# Tuning a minibinder for an HK97 gp10 family phage protein

The target is an HK97 gp10 family phage protein from Micrococcaceae.

Target sequence: MRASPVAKSLRVKIDGAGQLKAAGARAAGRIKQELQSALEAEAAELEQDAQDNVRVDSGDLRDSIEARVGDMTADVAPRSGNLDGPYEKAMVNEFGKSSDPGHPYMVPAAEASRKRWPERARQAIERGANG

Starting binder sequence: SFEEFLERILYLLFAALANGGEIPEDFDDGFDEAMEDGTDEQKEVIKEEKKELKKALKSKGSPSAIIDLILAIVLVLVPSSIKVKLPN

Computed backbone of the complex, before any changes:
Amino acid sequence: MRASPVAKSLRVKIDGAGQLKAAGARAAGRIKQELQSALEAEAAELEQDAQDNVRVDSGDLRDSIEARVGDMTADVAPRSGNLDGPYEKAMVNEFGKSSDPGHPYMVPAAEASRKRWPERARQAIERGANG
Amino acid sequence: SFEEFLERILYLLFAALANGGEIPEDFDDGFDEAMEDGTDEQKEVIKEEKKELKKALKSKGSPSAIIDLILAIVLVLVPSSIKVKLPN
Repeated sequence: MRASPVAKSLRVKIDGAGQLKAAGARAAGRIKQELQSALEAEAAELEQDAQDNVRVDSGDLRDSIEARVGDMTADVAPRSGNLDGPYEKAMVNEFGKSSDPGHPYMVPAAEASRKRWPERARQAIERGANG
Repeated sequence: SFEEFLERILYLLFAALANGGEIPEDFDDGFDEAMEDGTDEQKEVIKEEKKELKKALKSKGSPSAIIDLILAIVLVLVPSSIKVKLPN
């Protein structure tokens, strides 16, 4: 005798919920992987943009700009360990001083990244969802 | 964690889609539980996105519309841009 209608109905419910959880976990894993890769690419592009924006005579400032990427996090900054001062060069170049109007480099790169990120993230979500 | 949040949200979405767009009775509780680790500010901003997601599911919205709503939630929970710092 095959399983009763009640036993079959109960099995379908249990199997259905388990299948949905597994499908969700697989999709979440793929989407997270794609978003992490997109974040790394965006951080690298922001880093490059900031380096390109730095004044020509500020090579140590340019070289100090570094992206650091963690799990679903990133930051890009001029790093004080690569500069001759604590951070005065980074601040004066960005915001200026009484005798130097400055030349923003991080803010424009951050604005460009803010405009790029939604589409890059959308494509990452689509790739993860469709895989 | 972000992955755990995404798993919970995707489960709720797949359950709704499997039921022809009918919102499960536990959708709100499940969504709120998935947001448990969010800040109060994140939870407030996402209330509107939860409403829009439910509307999209009831109208049998396209996969593209659902992806857009997931993106809106992701942009609130994962900063849309890399953090820019000046040296300390």

Every structure and binding outcome discussed here is a computational prediction, not a measurement.

## 1. Ile67Arg

Does Ile67Arg, in the fourth helix, make this binder stickier to the target? Yes, it is predicted to be stickier. Isoleucine rests against target Glu126, whereas arginine only grazes it. A positive charge may suit that acidic neighbor, but no salt bridge appears. Elsewhere, binder Leu75 gains contact with target Ile125, while binder Asp68 loses its salt bridge to target Arg122. This candidate becomes the parent sequence, on which further mutations are made.

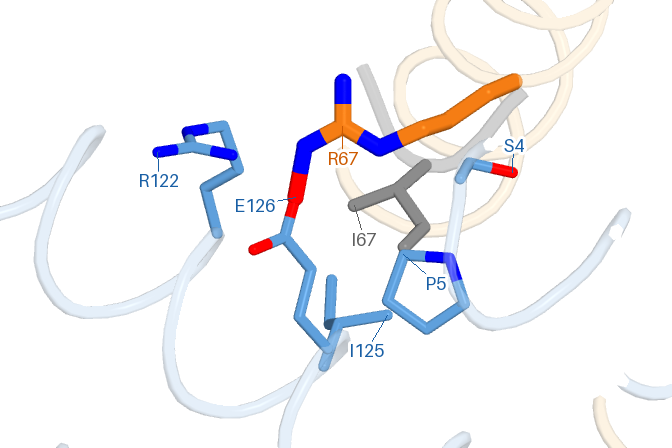
Ile67Arg, with the old side chain in gray, the new one in orange, and target residues including Arg122, Ile125 and Glu126 in blue. These views use one predicted model apiece and draw its polar contacts as dashes; the text follows the consensus of the predictions, so the two can differ.

## 2. Leu71Lys, Val74Ile and Pro79Leu

Should Leu71Lys, Val74Ile and Pro79Leu, all in helix 4, go into the affinity-maturation round? Yes; they seem to boost predicted binding. Lysine keeps leucine's contact with target Ile125 and adds a salt bridge to target Glu126, a natural role for a hydrocarbon stem with a charged tip. Binder position 74 stays against target Ile125, and position 79 trades target Met72 for Pro118. No single mutation can take the credit, and all three join the parent sequence.

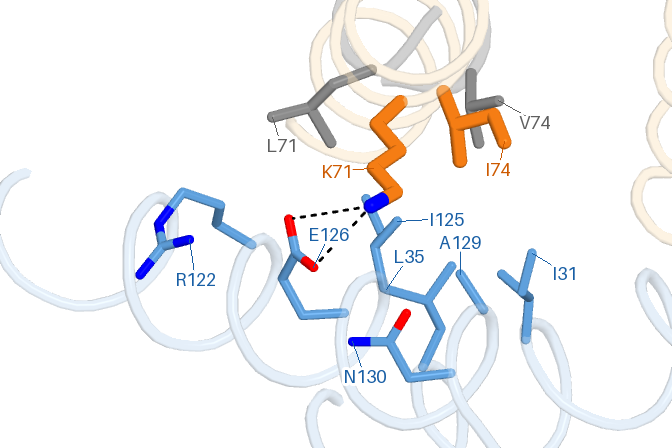
Leu71Lys and Val74Ile, with target Ile31, Leu35, Ile125 and Glu126.

## 3. Leu6Thr, Lys71Asp and Asn88Asp

Do Leu6Thr, Lys71Asp and Asn88Asp leave binding intact? No, they severely impair predicted binding, and no reliable arrangement of the complex emerges. In the parent sequence, Leu6 of helix 1 lies against target Ala28, Ile31 and Lys32, and threonine offers less nonpolar surface. Aspartate at 71 could repel target Glu126, which lysine attracts. The binder's terminal Asn88 has little contact to lose. We keep the parent sequence.

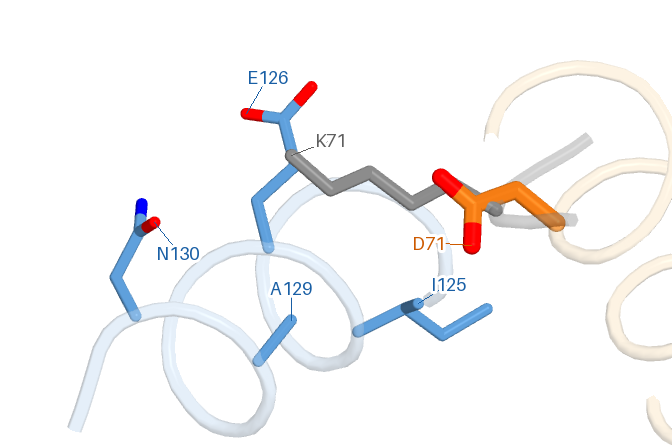
Lys71Asp, with target Ile125, Glu126, Ala129 and Asn130.

## 4. Glu3Gln, Leu6Phe, Glu7Tyr and Leu10His

Are Glu3Gln, Leu6Phe, Glu7Tyr and Leu10His, all in helix 1, expected to increase affinity? No; little change is expected. Binder position 3 remains peripheral, Phe6 extends to target Leu35, and Tyr7 exchanges target Ala25 for Lys32. The more polar His10 keeps target Ala28 but gives up Gly24 and Ala27. Gains and losses may cancel, and none of these mutations is kept.

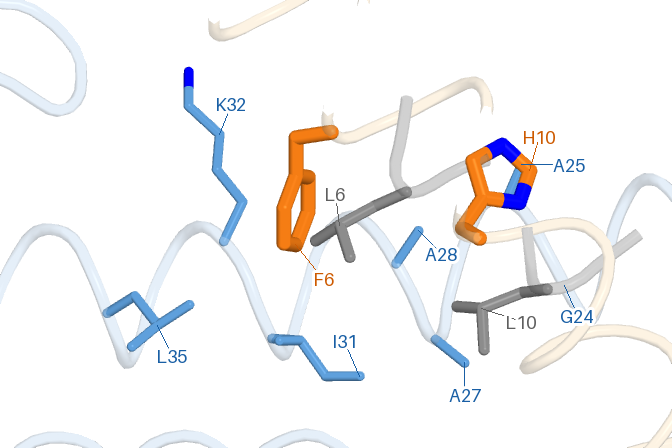
Leu6Phe and Leu10His, with target Gly24, Ala27, Ala28, Ile31 and Leu35.

## 5. Leu6Phe, Leu10His, Leu79Ile and Lys85Tyr

Do Leu6Phe and Leu10His make the binder stickier when joined by Leu79Ile and Lys85Tyr? No, it is modelled as less sticky. This time binder Phe6 has no stable contact, and His10 again holds only target Ala28. Binder Ile79 behaves like the leucine it replaces. In the binder's tail loop, Tyr85 retains the backbone hydrogen bond to target Val76 but cannot form lysine's salt bridge to target Asp75. A looser helix 1 may contribute, and the parent sequence stands.

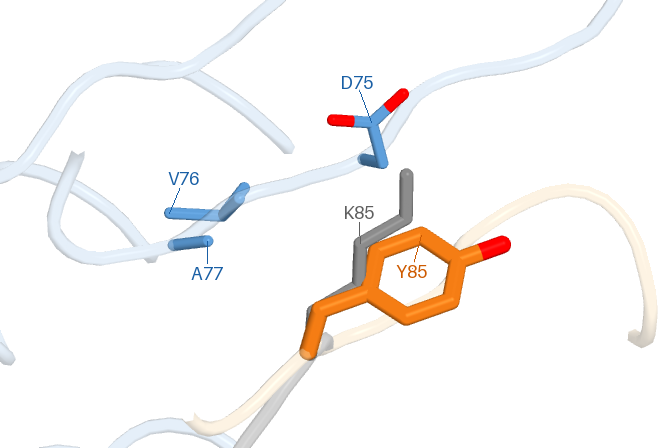
Lys85Tyr, with target Asp75, Val76 and Ala77.

## 6. Lys85Arg

Should Lys85Arg go into the affinity-maturation round? It is optional; predicted binding seems unaffected. Arginine preserves the positive charge, the salt bridge to target Asp75 and the backbone bond to target Val76. We stay with lysine.

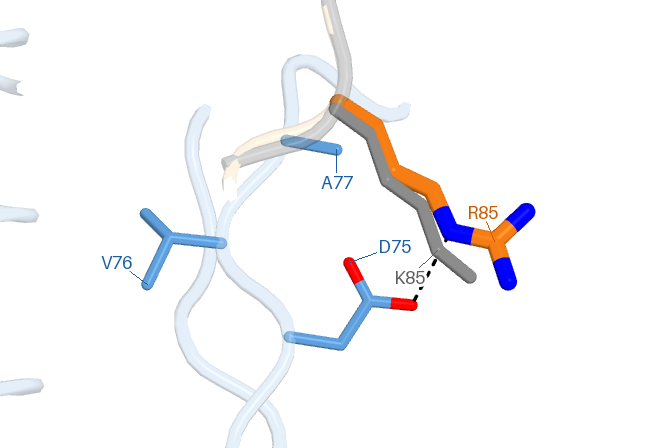
Lys85Arg, with target Asp75, Val76 and Ala77.

## 7. Leu75Phe

Does Leu75Phe, in helix 4, leave binding intact? No, it is predicted to impair binding. Leucine nestles among target Ala121, Arg122 and Ile125, whereas phenylalanine meets Pro118 and Arg122. Binder Ser81 and Ile82 also lose contacts, suggesting that the rigid ring fits poorly and unsettles the tail. Leucine stays.

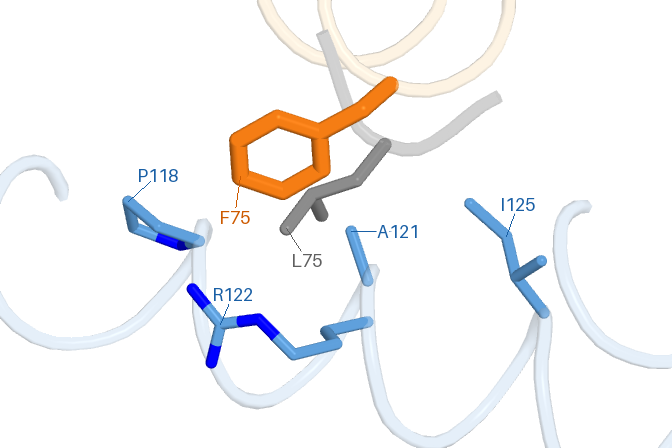
Leu75Phe, with target Pro118, Ala121, Arg122 and Ile125.

## 8. Glu3Arg, Leu6Tyr, Ala15Lys and Lys71Leu

Are Glu3Arg, Leu6Tyr, Ala15Lys and Lys71Leu expected to increase affinity? No; a decrease is expected. Binder Arg3 gains a salt bridge to target Asp71, but binder Leu71 forfeits the one to target Glu126. In helix 1, Tyr6 merely brushes the surface that leucine sits against, and Lys15 loses alanine's faint contact with target Leu20. The losses apparently outweigh the new charge pair, and the candidate is set aside.

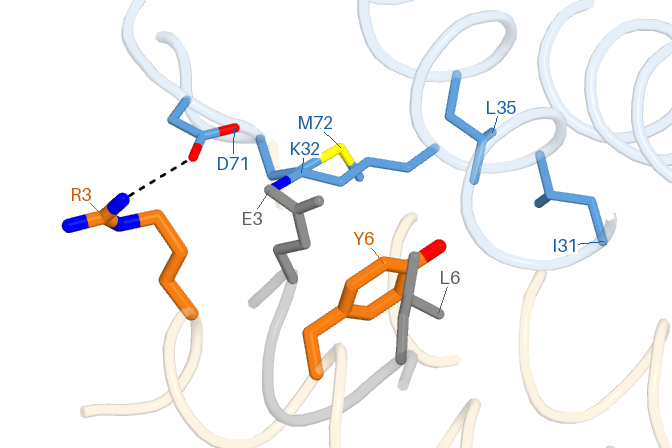
Leu6Tyr and Glu3Arg, with the old binder overlaid on the new pose beside target Ile31, Lys32, Leu35 and Asp71.

## 9. Phe2Met, Phe14Tyr, Leu75Ala and Lys85Leu

Do Phe2Met, Phe14Tyr, Leu75Ala and Lys85Leu make the binder stickier? No, it is predicted to be far less sticky. With no trustworthy complex, we must reason from the parent sequence, which we retain. Its Phe2 covers target Leu35 and Met72, and its Phe14 covers target Leu20, Ala23 and Gly24, nonpolar patches where losing a ring or adding a hydroxyl could hurt. Alanine at 75 would probably leave a gap, and leucine at 85 has no charge to pair with target Asp75.

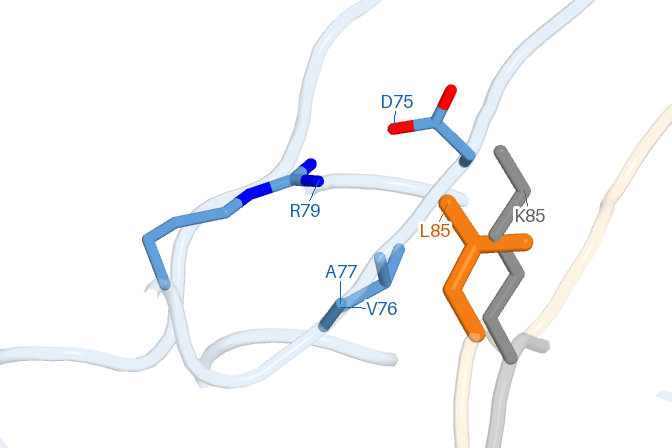
Lys85Leu, with target Asp75, Val76, Ala77 and Arg79.

## 10. Glu7Lys, Tyr11Lys, Ile74Asn and Leu79Met

Should Glu7Lys, Tyr11Lys, Ile74Asn and Leu79Met go into the affinity-maturation round? No; they seem to undermine predicted binding badly, and the binder cannot be placed with confidence. In the parent sequence, Glu7 meets target Ala25 and Ala28, Tyr11 meets target Ala17, Leu20 and Lys21, Ile74 meets target Ile125, and Leu79 meets target Pro118. Putting lysine at 11 and asparagine at 74 against largely nonpolar partners is a plausible cause.

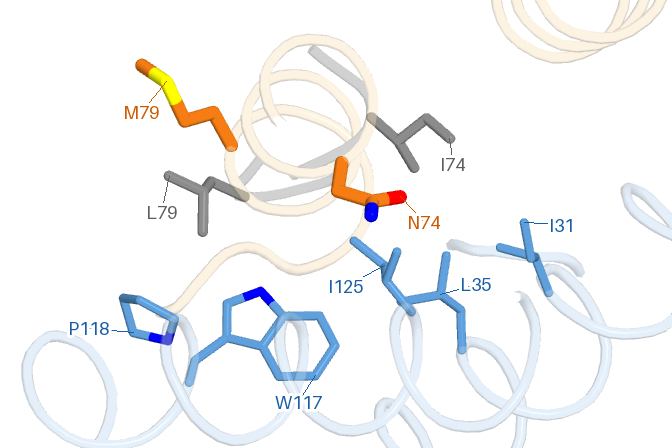
Ile74Asn and Leu79Met, overlaid on the earlier design's pose beside target Ile31, Leu35, Trp117, Pro118 and Ile125.

## 11. Glu7Lys

Does Glu7Lys alone leave binding intact? Yes, predicted binding is essentially untouched. Either side chain lies on target Ala25 and Ala28, which have no charge to distinguish them. The previous collapse therefore probably requires at least one of the other mutations. Glutamate remains.

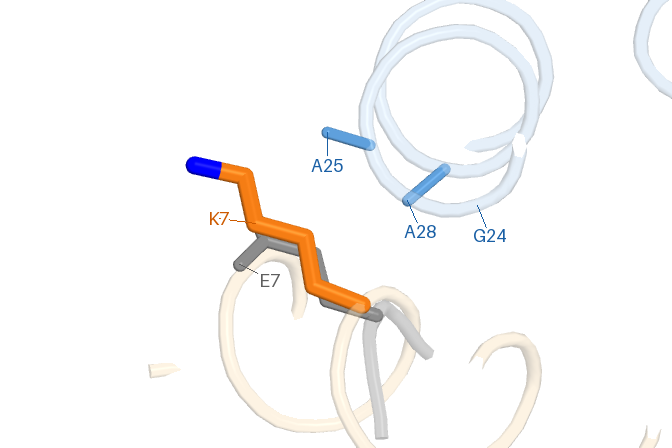
Glu7Lys, with target Gly24, Ala25 and Ala28.

## 12. Val78Leu

Is Val78Leu, in helix 4, expected to increase affinity? No; a decrease is expected. Valine touches target Leu35 and Met72. Leucine keeps only the former, though its backbone hydrogen-bonds to target Trp117. Nearby, binder Leu79 loses target Pro118, and binder Ser81 loses target Leu39. The larger side chain may crowd this junction, and we leave it out.

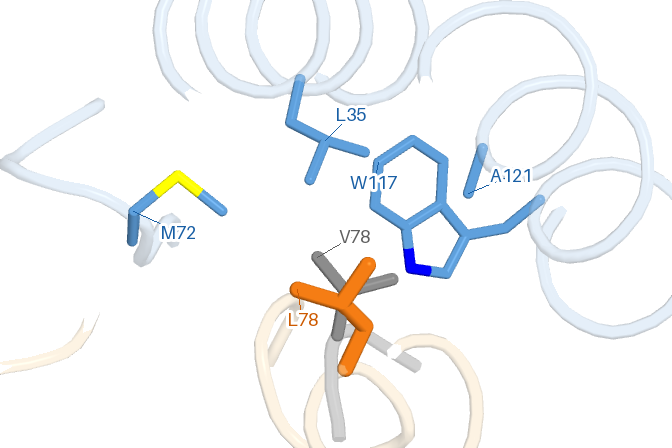
Val78Leu, with target Leu35, Met72, Trp117 and Ala121.

## 13. Val84Ile

Does Val84Ile, in the tail, make the binder stickier? No, it is modelled as about equally sticky. Valine sits among target Leu46, Met106 and Ala110. With isoleucine the binder shifts, and the side chain keeps target Leu46 while reaching Leu39, Glu42, Ala43 and the strand from Ala74 to Val76. A different seating need not be a better one, and the parent sequence is unchanged.

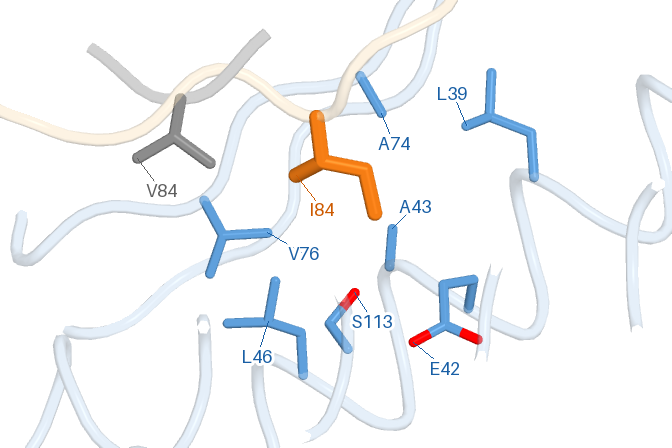
Val84Ile, with the old binder overlaid on the new pose beside target Leu39, Glu42, Leu46 and Val76.

## 14. Glu3Met, Leu86Phe and Pro87Tyr

Should Glu3Met, Leu86Phe and Pro87Tyr go into the affinity-maturation round? They are optional; computed binding seems unaffected. Methionine settles onto target Ala28 and Lys32, which glutamate only skims. In the tail, Phe86 adds target Met91 and Glu94 while losing Val107, but tyrosine at 87 surrenders most of proline's contacts, keeping only the target's own Tyr87. These effects may offset one another, and we carry none forward.

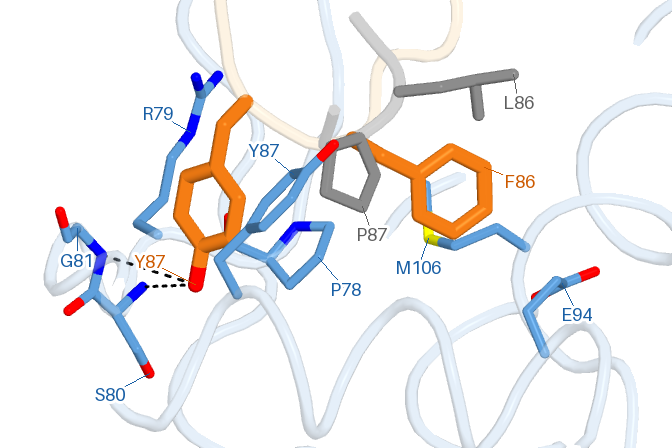
Pro87Tyr and Leu86Phe, with the old binder overlaid on the new pose beside target Pro78, Tyr87, Glu94 and Met106.

## 15. Tyr11Phe

Does Tyr11Phe, in helix 1, leave binding intact? Yes, and it is predicted to improve it. Removing the hydroxyl makes the ring more hydrophobic, yet phenylalanine leaves target Ala17, Leu20 and Lys21 and only grazes Ala28. The contacts do not explain the gain. This candidate becomes the parent sequence.

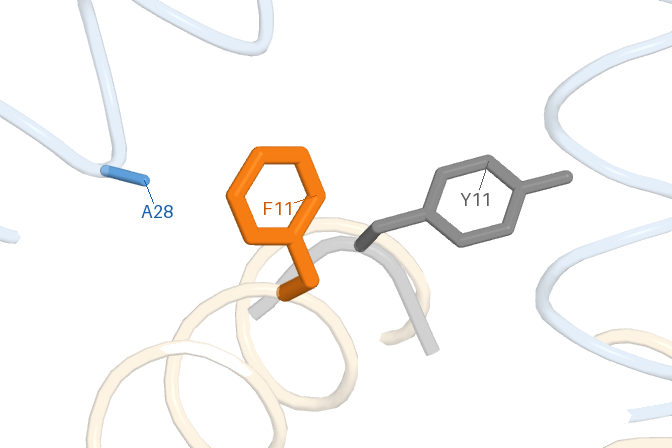
Tyr11Phe, with the old binder overlaid on the new pose beside target Ala28.

## 16. Gly38Leu, Glu48Lys, Val78Ala and Lys85Pro

Are Gly38Leu, Glu48Lys, Val78Ala and Lys85Pro expected to increase affinity? Yes, a large increase is expected. Binder positions 38, in a loop, and 48, in helix 3, have no lasting target contact before or after. Alanine at 78 keeps target Leu35 and makes a backbone hydrogen bond to Trp117, perhaps with less crowding than valine. Proline at 85 gives up lysine's salt bridge and backbone bond but rests on target Asp75 and Ala77, and its ring may stiffen the tail. Binder Phe11 also reaches target Leu20. All four mutations enter the parent sequence, their separate contributions unknown.

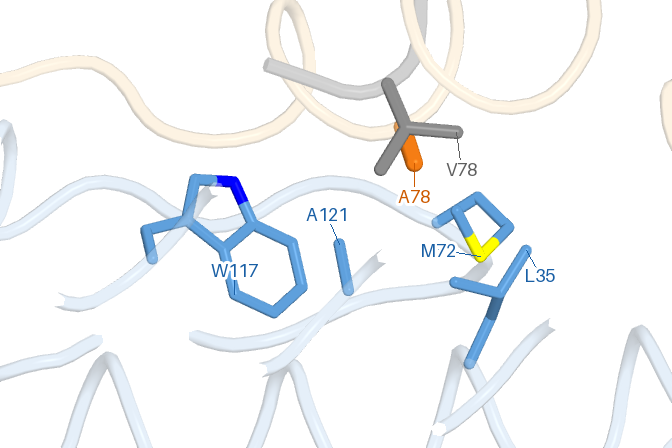
Val78Ala, with target Leu35, Met72, Trp117 and Ala121.

## 17. Phe2Tyr

Does Phe2Tyr, at the start of helix 1, make the binder stickier? No, it is predicted to be less sticky. The ring stays on target Leu35 and Met72 but loses Lys32. A hydroxyl may be costly on this greasy patch, so phenylalanine stays.

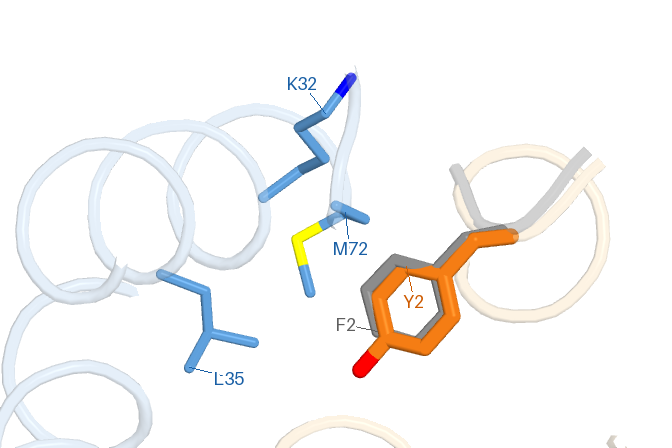
Phe2Tyr, with target Lys32, Leu35 and Met72.

## What does this target want from a binder?

Candidate 16 is the best overall, with a confidently modelled interface and far better predicted binding than the start. It carries Tyr11Phe, Gly38Leu, Glu48Lys, Ile67Arg, Leu71Lys, Val74Ile, Val78Ala, Pro79Leu and Lys85Pro.

Final binder sequence: SFEEFLERILFLLFAALANGGEIPEDFDDGFDEAMEDLTDEQKEVIKKEKKELKKALKSKGSPSAIRDLIKAIILVLALSSIKVPLPN

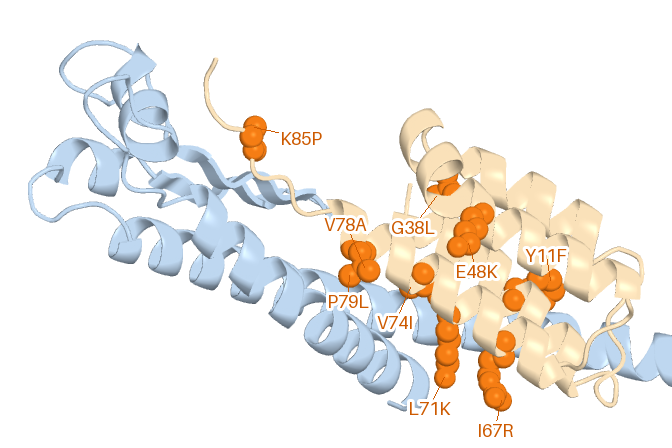
The final complex, with the target in pale blue, the binder in pale orange, and side chains that differ from the start as orange spheres.

The predictions favor a nonpolar face on binder helix 1, where Phe2, Leu6, Leu10, Phe11 and Phe14 follow the target helix from Leu20 to Leu35. Phenylalanine is preferred to tyrosine at 2 and 11, while position 7 accepts either charge.

On helix 4, they favor Arg67 and probably Lys71 near target Glu126, with aliphatic side chains at 74, 75 and 79 facing the target helix from Trp117 to Ile125. Position 78 appears to want a small residue.

In the modelled tail, the backbone of binder Ser81 and Lys83 pairs with the target strand at Ala74 and Val76, while binder Ile82, Val84 and Leu86 supply nonpolar contacts. Position 85 can be proline, so its salt bridge is dispensable.

The predictions argue against extra bulk at 75 and 78 and a hydroxyl on the ring at 2. More tentatively, since these were tried only in combinations, they disfavor a negative charge at 71, alanine at 75, and polar side chains at 6 and 74.